How does an antibody grip a surface where opposite charges sit side by side? The target, an addiction module antidote protein from Bdellovibrionales, presents helices that mix arginines and glutamates with leucine and tyrosine. A binder must accommodate both charges and cover the less polar surface between them.

Target: MEQNKATKSYREGLIDRLRVSEELQLEHLSSALEDDMPDVFLLALRDVVEARGLARFAEEADLNREHLYRILSKDGNPKLDSFFKILKALGFSLSLKKAA

Starting antibody Fv: VH: QVQLQQSDAELVKPGASVKISCKASGYTFTKYEMHWAKQKPEQGLEWIGYIDPKDGDTKYNEKFKGKATLTADKSSSTAYMQLNSLTSEDSAVYFCKRGSWDHWGQGTTLTVSS VL: DIQMTQSPASLSVSVGETVTITCRASENIHGFLAWYQQKQGKSPQLLVYAAHQLEDGVPSRFSGSGSGTQYSLKINSLQSEDFGSYYCQHSYTSPHTFGGGTRLEIK

The two are predicted to dock like this:
Amino acid sequence: MEQNKATKSYREGLIDRLRVSEELQLEHLSSALEDDMPDVFLLALRDVVEARGLARFAEEADLNREHLYRILSKDGNPKLDSFFKILKALGFSLSLKKAA
Amino acid sequence: QVQLQQSDAELVKPGASVKISCKASGYTFTKYEMHWAKQKPEQGLEWIGYIDPKDGDTKYNEKFKGKATLTADKSSSTAYMQLNSLTSEDSAVYFCKRGSWDHWGQGTTLTVSS
Amino acid sequence: DIQMTQSPASLSVSVGETVTITCRASENIHGFLAWYQQKQGKSPQLLVYAAHQLEDGVPSRFSGSGSGTQYSLKINSLQSEDFGSYYCQHSYTSPHTFGGGTRLEIK
């Protein structure tokens, strides 16, 4: 990571790109869902939430910022109502597709 | 104003138990986890665990399982940490902390001495 | 457990200098990192959360950066009130370990 000492980290660059594109936010989440690994999806969701502004977004989702952060960590297991609050605040909805 | 008021310093004998309290005010108690940390002089900070006051769910650092027991009383907005089978290694300042990051209690000094 | 290796352990510097404190995690912690300042005899106070988010009321001379396993706290133009101890802590998975701390002394 020596090339990032004087410049933004990869993740900081990712967050900047997500901030300006809802399309990229959706793509980021959708890609994470394809792995069938909940913690990968939660990390992707954390990236999108951070891009929206963690403290402001938590308020919009009717969650405190520390709770929101905690449920998106590796040990996180958001309750279904918290998950739907996050999606509603993002302006996203779920649909089901038949598995292959 | 968020405030976490911890119980007074304790001087206890080896083998005893102690229960440290952390009374919360200035926010909705059940909306934040209550975390606990141990600090010995010259040895830094150790995370003990947390309790979610909403449902009583806990997570412990394995090092402290059996040593520490975390509880919360919603009606009094107070979190508790009980430390059992005390030894001199348990002498430290103990902090409660709201959530992962912010507001800390003032600390409770525990001295275990014969 | 994820180990947090914090360096330097202590540092003696003059007012006006720029200081960098680092924390290395033994595993990827995905930006789940906070920095605290602790003055002698006081409780820690949050400086930075989520690796780079400055807490409200913290002077802008403080900044956090890093990703993966490598994180830094930078203090530009050090002030006399900045002396004390600094700690990182990850909150990615249990246990939420702290770094060993950095004692910052003003010459």

All structures and outcomes here are computed, and none has been checked by experiment. Numbering runs sequentially along each chain. Antibody residues are marked VH or VL, and unmarked residues belong to the target.

Design 1 makes VH Gly99Lys and VL Ala50Tyr, where the glycine grazes Glu66 and the alanine rests against Tyr69. It scores below the start. The model cannot place the antibody reliably, perhaps because these spots lack room for large side chains.

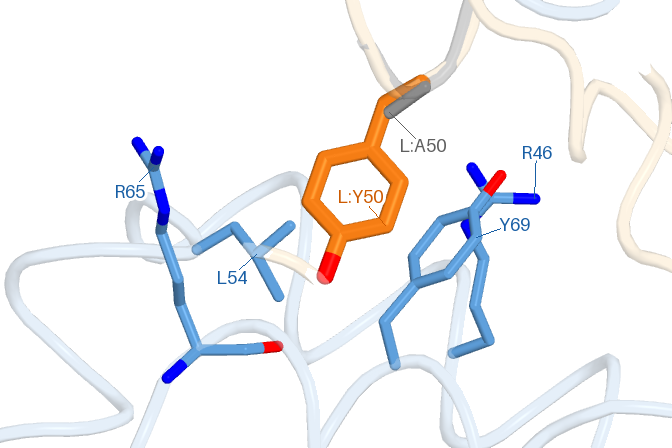
VL Ala50Tyr overlaid on the earlier pose near Arg46, Leu54, Arg65 and Tyr69, with the old side chain gray, the new one orange and target residues blue. Each close-up shows one of several predicted models, with close polar atoms joined by dashes; the text counts only contacts that most of the models share.

Design 2 tries VH Glu33Ala/Trp101Tyr. The glutamate forms a salt bridge with Arg70, while the CDR-H3 tryptophan lies across Arg65, Glu66 and Tyr69. The pair is expected to hurt. Binding geometry becomes uncertain, and either the lost charge or the smaller ring could be responsible.

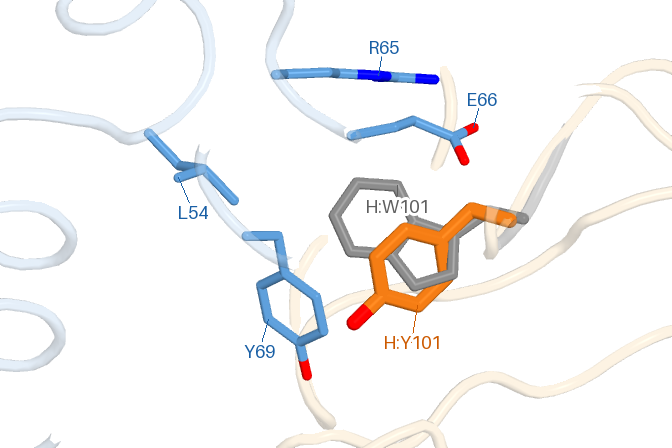
VH Trp101Tyr overlaid on the earlier pose beside Arg65, Glu66 and Tyr69.

In design 3, VH Glu33Thr replaces that same Arg70 partner, and VL Phe32Arg replaces a ring touching Leu43, Arg46, Tyr69, Leu72 and Ser73. This scores below the start, with no dependable placement. An arginine may be unwelcome so near Arg46.

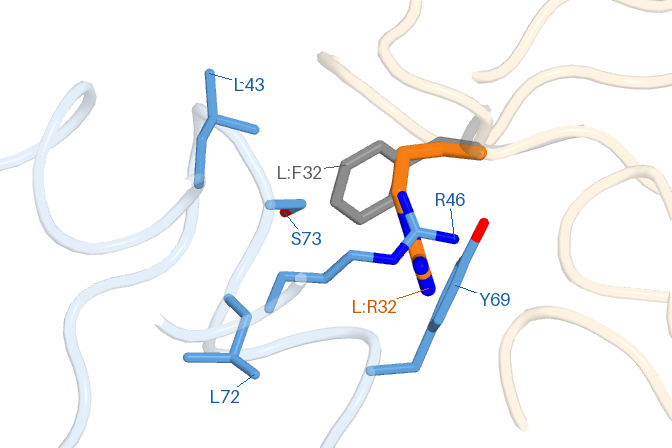
VL Phe32Arg overlaid on the earlier pose among Leu43, Arg46, Tyr69 and Leu72.

Design 4 introduces VL Gly31Glu/Ser94Leu. The glycine makes backbone hydrogen bonds with Arg46 and Tyr69, and the serine makes one with Asp75. It scores above the start and becomes the working design. VL Glu31 forms salt bridges with Arg11 and Arg46 and leans on Tyr69, whereas VL Leu94 finds no lasting partner. Elsewhere, VH Lys31 pairs with Asp62 and VH Glu33 lets go of Arg70. An acid facing arginines is the likelier benefit, though neither change is tested alone.

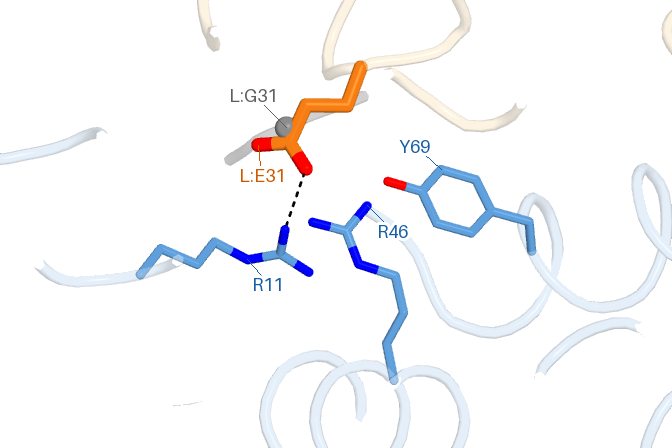
VL Gly31Glu with Arg11, Arg46 and Tyr69.

Design 5 is VL Tyr49Arg/Tyr92Asp. The first tyrosine, a framework residue, covers Leu54 and Arg65; the second now has a backbone hydrogen bond with Arg70. The result scores far below the working design. No clear arrangement emerges, but repulsion between the new arginine and Arg65 is plausible.

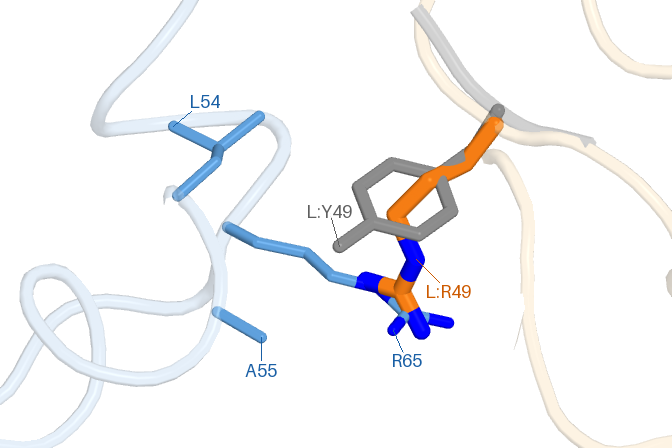
VL Tyr49Arg overlaid on the earlier pose near Leu54, Ala55 and Arg65.

Design 6 brings VL His30Tyr/Gln53Asn, replacing residues that touch Lys74 and Leu54, respectively. These changes are expected to help, and both are kept. The tyrosine stays against Lys74, while the asparagine hydrogen-bonds to Glu50. The shorter amide may be better placed to meet that acid.

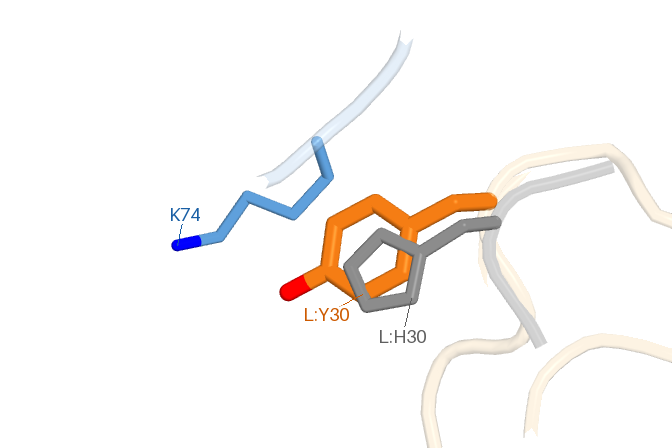
VL His30Tyr beside Lys74.

Design 7 combines VL Tyr49Ser/His52Tyr, altering the cover over Leu54 and Arg65 and a histidine that touches Glu12 and hydrogen-bonds to Glu50. It scores far below the working design, and its docking is unresolved. Serine probably covers too little, and tyrosine may not reproduce the histidine's bond.

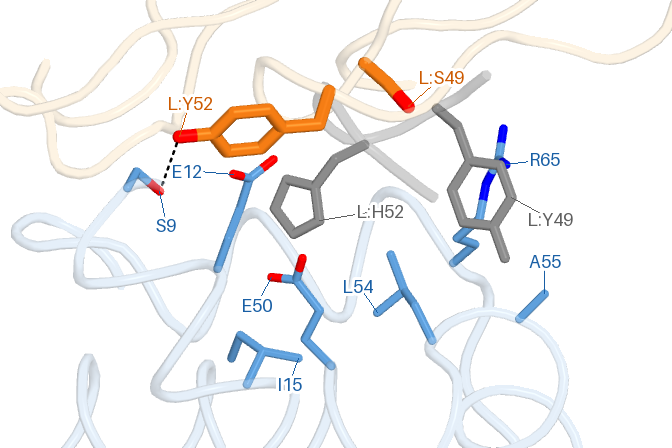
VL Tyr49Ser/His52Tyr with Glu12, Glu50, Leu54 and Arg65.

In design 8, VL Asn53Lys/Glu55Gly replaces the amide bonded to Glu50 and an acid paired with Arg65. This is expected to hurt badly. The model settles on no trustworthy complex. Lysine could in principle suit Glu50, but glycine cannot supply the salt bridge to Arg65.

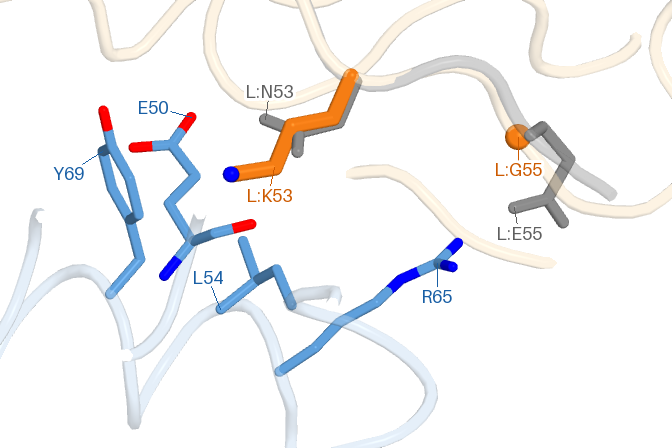
VL Asn53Lys/Glu55Gly overlaid on the earlier pose near Glu50, Leu54 and Arg65.

Design 9 makes VH Ser100Gly and VL Phe32Met. The serine sits against Glu66, and the phenylalanine now contacts Tyr69, Arg70 and Ser73. Scoring above the working design, it takes over that role. The glycine makes backbone hydrogen bonds with Arg65 and Glu66, the methionine lies along Tyr69 and Arg70, and VL Ser91 gains a hydrogen bond to Glu66. Less bulk may let the loops settle more comfortably on this helix.

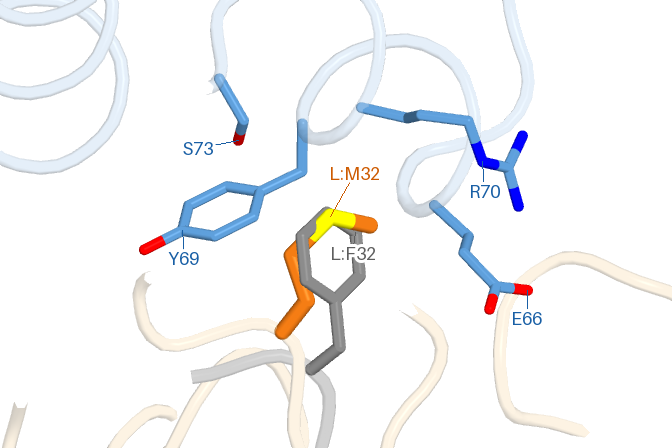
VL Phe32Met with Glu66, Tyr69, Arg70 and Ser73.

Design 10 tries VL Tyr49Gln/His52Asn, replacing the ring over Leu54 and Arg65 and the ring against Glu12 and Glu50. It scores far below the working design, with its position on the target in doubt. Amides can hydrogen-bond, but may be poor substitutes for these flat surfaces.

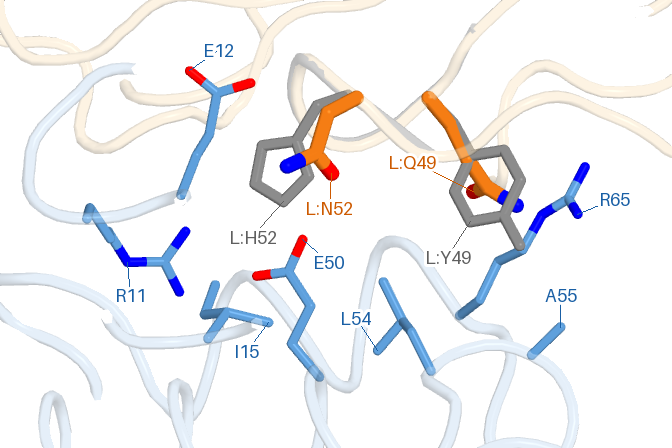
VL Tyr49Gln/His52Asn overlaid on the earlier pose near Glu12, Glu50, Leu54 and Arg65.

Design 11 is VL Glu31Pro/Ala50Tyr. Both original residues touch Tyr69, and the glutamate also pairs with Arg46. The changes are expected to hurt considerably. Proline holds no consistent contact, and although the new tyrosine reaches Tyr69, the antibody shifts and VL Asn53 loses its bond to Glu50. Lost charge and added bulk could both contribute.

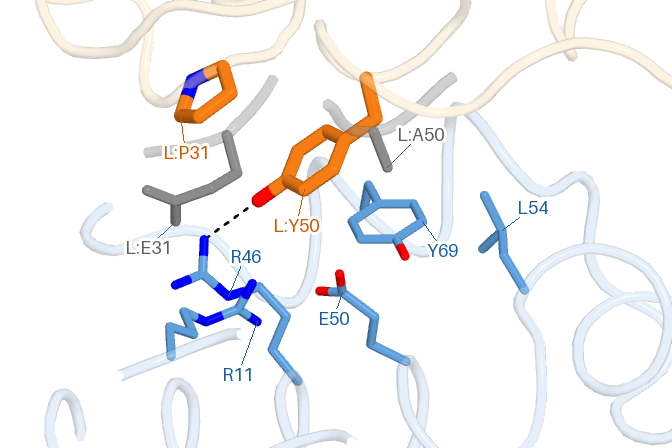
VL Glu31Pro/Ala50Tyr with Arg46, Glu50 and Tyr69.

Design 12 uses VL Tyr30Arg/Tyr49Met. The first tyrosine touches Lys74 and makes a backbone hydrogen bond with Arg46; the second covers Leu54 and Arg65. This one scores below the working design. Methionine preserves those contacts and adds Ala55, while arginine keeps the backbone bond but leaves Lys74. A positive charge may sit poorly among these basic neighbors.

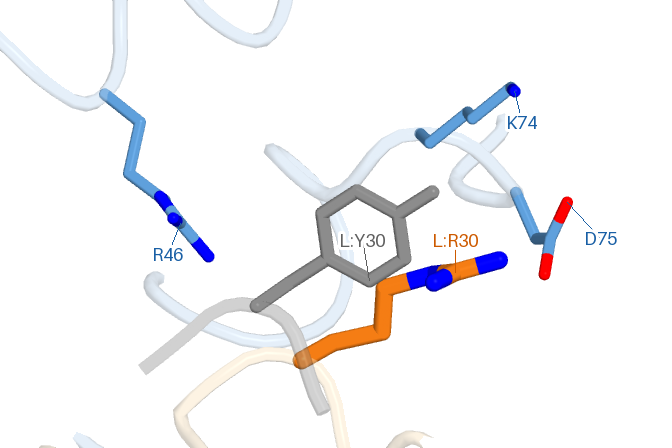
VL Tyr30Arg with Arg46, Lys74 and Asp75.

In design 13, VL Glu31Asn/Ser91Gln replaces the acid paired with Arg46 and a serine hydrogen-bonded to Glu66. It scores far below the working design and yields no reliable complex. Asparagine cannot form the salt bridge, and glutamine may be too long for the serine's place.

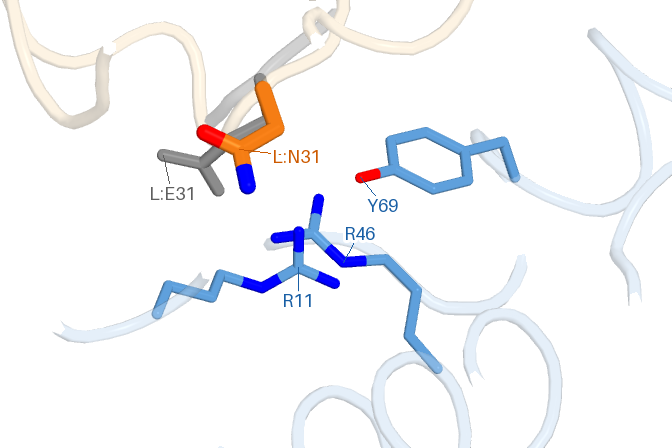
VL Glu31Asn overlaid on the earlier pose near Arg11, Arg46 and Tyr69.

Design 14 makes VH Trp101Lys/Asp102Lys. The tryptophan spans Arg65, Glu66 and Tyr69 and hydrogen-bonds to Glu66, while the aspartate now only brushes Arg65. The swap is expected to hurt greatly. The model cannot say where this antibody sits; losing the broad ring and adding positive charge near Arg65 are both plausible causes.

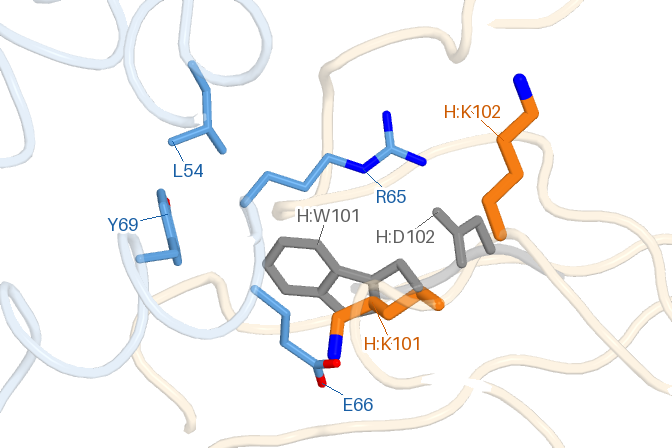
VH Trp101Lys/Asp102Lys overlaid on the earlier pose beside Arg65, Glu66 and Tyr69.

Design 15, VL Glu31Leu/Glu55Ser, replaces the salt-bridge partners of Arg46 and Arg65. It scores far below the working design. Leucine touches Arg11 and Tyr69, serine hardly reaches Arg65, and VH Glu33 regains its bridge to Arg70. These contacts apparently cannot make up for the missing charge pairs.

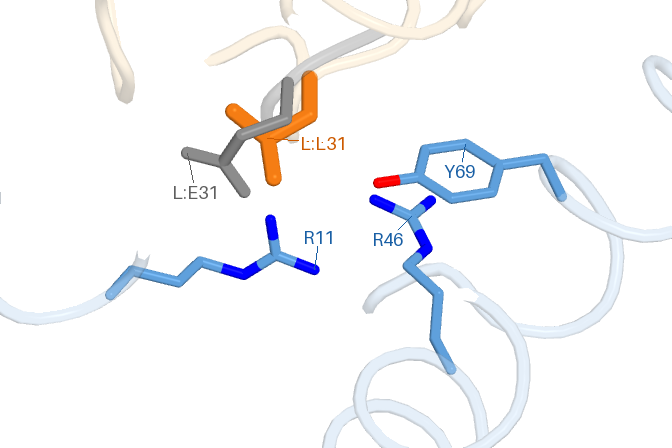
VL Glu31Leu with Arg11, Arg46 and Tyr69.

Design 16 pairs VH Gly100Ser with VL His52Glu. The glycine bonds through the backbone to Arg65 and Glu66, and the histidine hydrogen-bonds to Glu50. Together the changes are expected to hurt. Serine engages Glu66, but VL Ser91 loses its own bond there. The new glutamate lies close to Glu50, likely trading a hydrogen bond for repulsion.

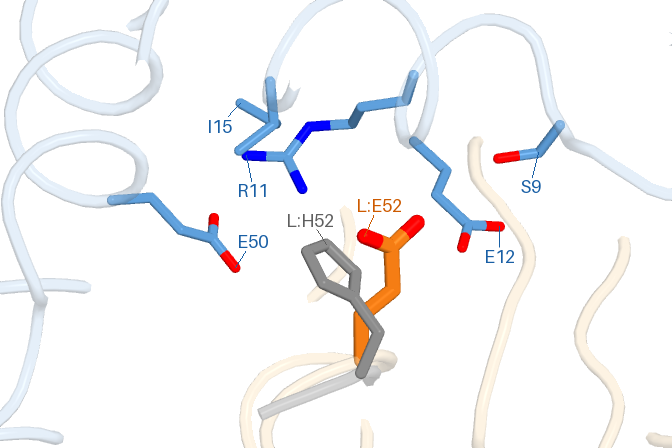
VL His52Glu with Arg11, Glu12 and Glu50.

Design 17 tries VL Tyr49Asn/Tyr92Val, replacing the ring over Leu54 and Arg65 and a tyrosine now hydrogen-bonded to Asp75. It scores below the working design. Asparagine only skims Arg65, and valine makes slight contact with Arg70. VH Trp101 picks up Leu54, seemingly too little compensation for the lost tyrosines.

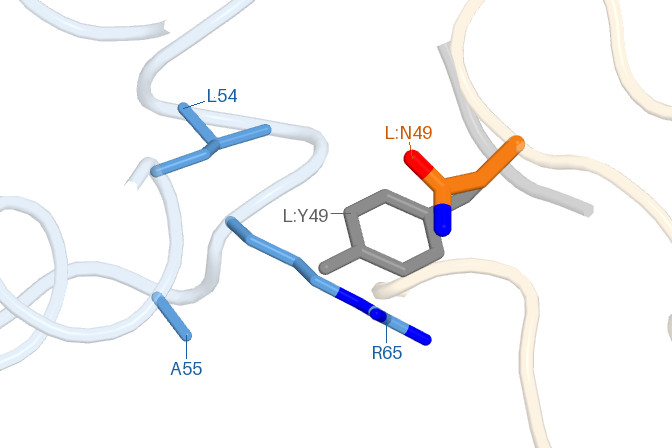
VL Tyr49Asn with Leu54, Ala55 and Arg65.

The best overall is design 9, carrying VH Ser100Gly and VL His30Tyr/Gly31Glu/Phe32Met/Gln53Asn/Ser94Leu. It scores far above the start, and its interface is predicted with confidence.

Final antibody Fv: VH: QVQLQQSDAELVKPGASVKISCKASGYTFTKYEMHWAKQKPEQGLEWIGYIDPKDGDTKYNEKFKGKATLTADKSSSTAYMQLNSLTSEDSAVYFCKRGGWDHWGQGTTLTVSS VL: DIQMTQSPASLSVSVGETVTITCRASENIYEMLAWYQQKQGKSPQLLVYAAHNLEDGVPSRFSGSGSGTQYSLKINSLQSEDFGSYYCQHSYTLPHTFGGGTRLEIK

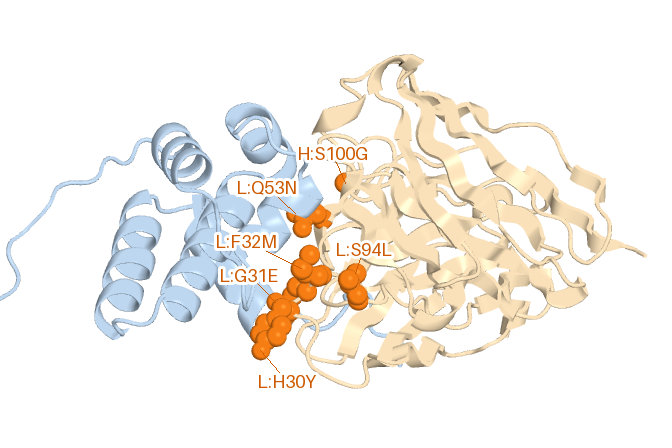
The final complex, with the target pale blue, the antibody pale orange and side chains that differ from the start as orange spheres.

What does this target want? Every change came with a partner, so single positions are read by inference. The predictions favor acids at VL 31 and VL 55, facing Arg46 and Arg65, and neutral hydrogen-bonding side chains facing Glu50, namely VL His52 and VL Asn53. They favor broad rings too: VH Trp101 across Arg65, Glu66 and Tyr69, VL Tyr49 over Leu54 and Arg65, and VL Tyr30 against Lys74. Around these, they prefer small residues at VH 100, VL 50 and VL 91, and an uncharged, flexible methionine at VL 32.

The predictions disfavor adding positive charge near the target's arginines, placing an acid beside Glu50, crowding Tyr69, and giving up VH Trp101 or VL Tyr49.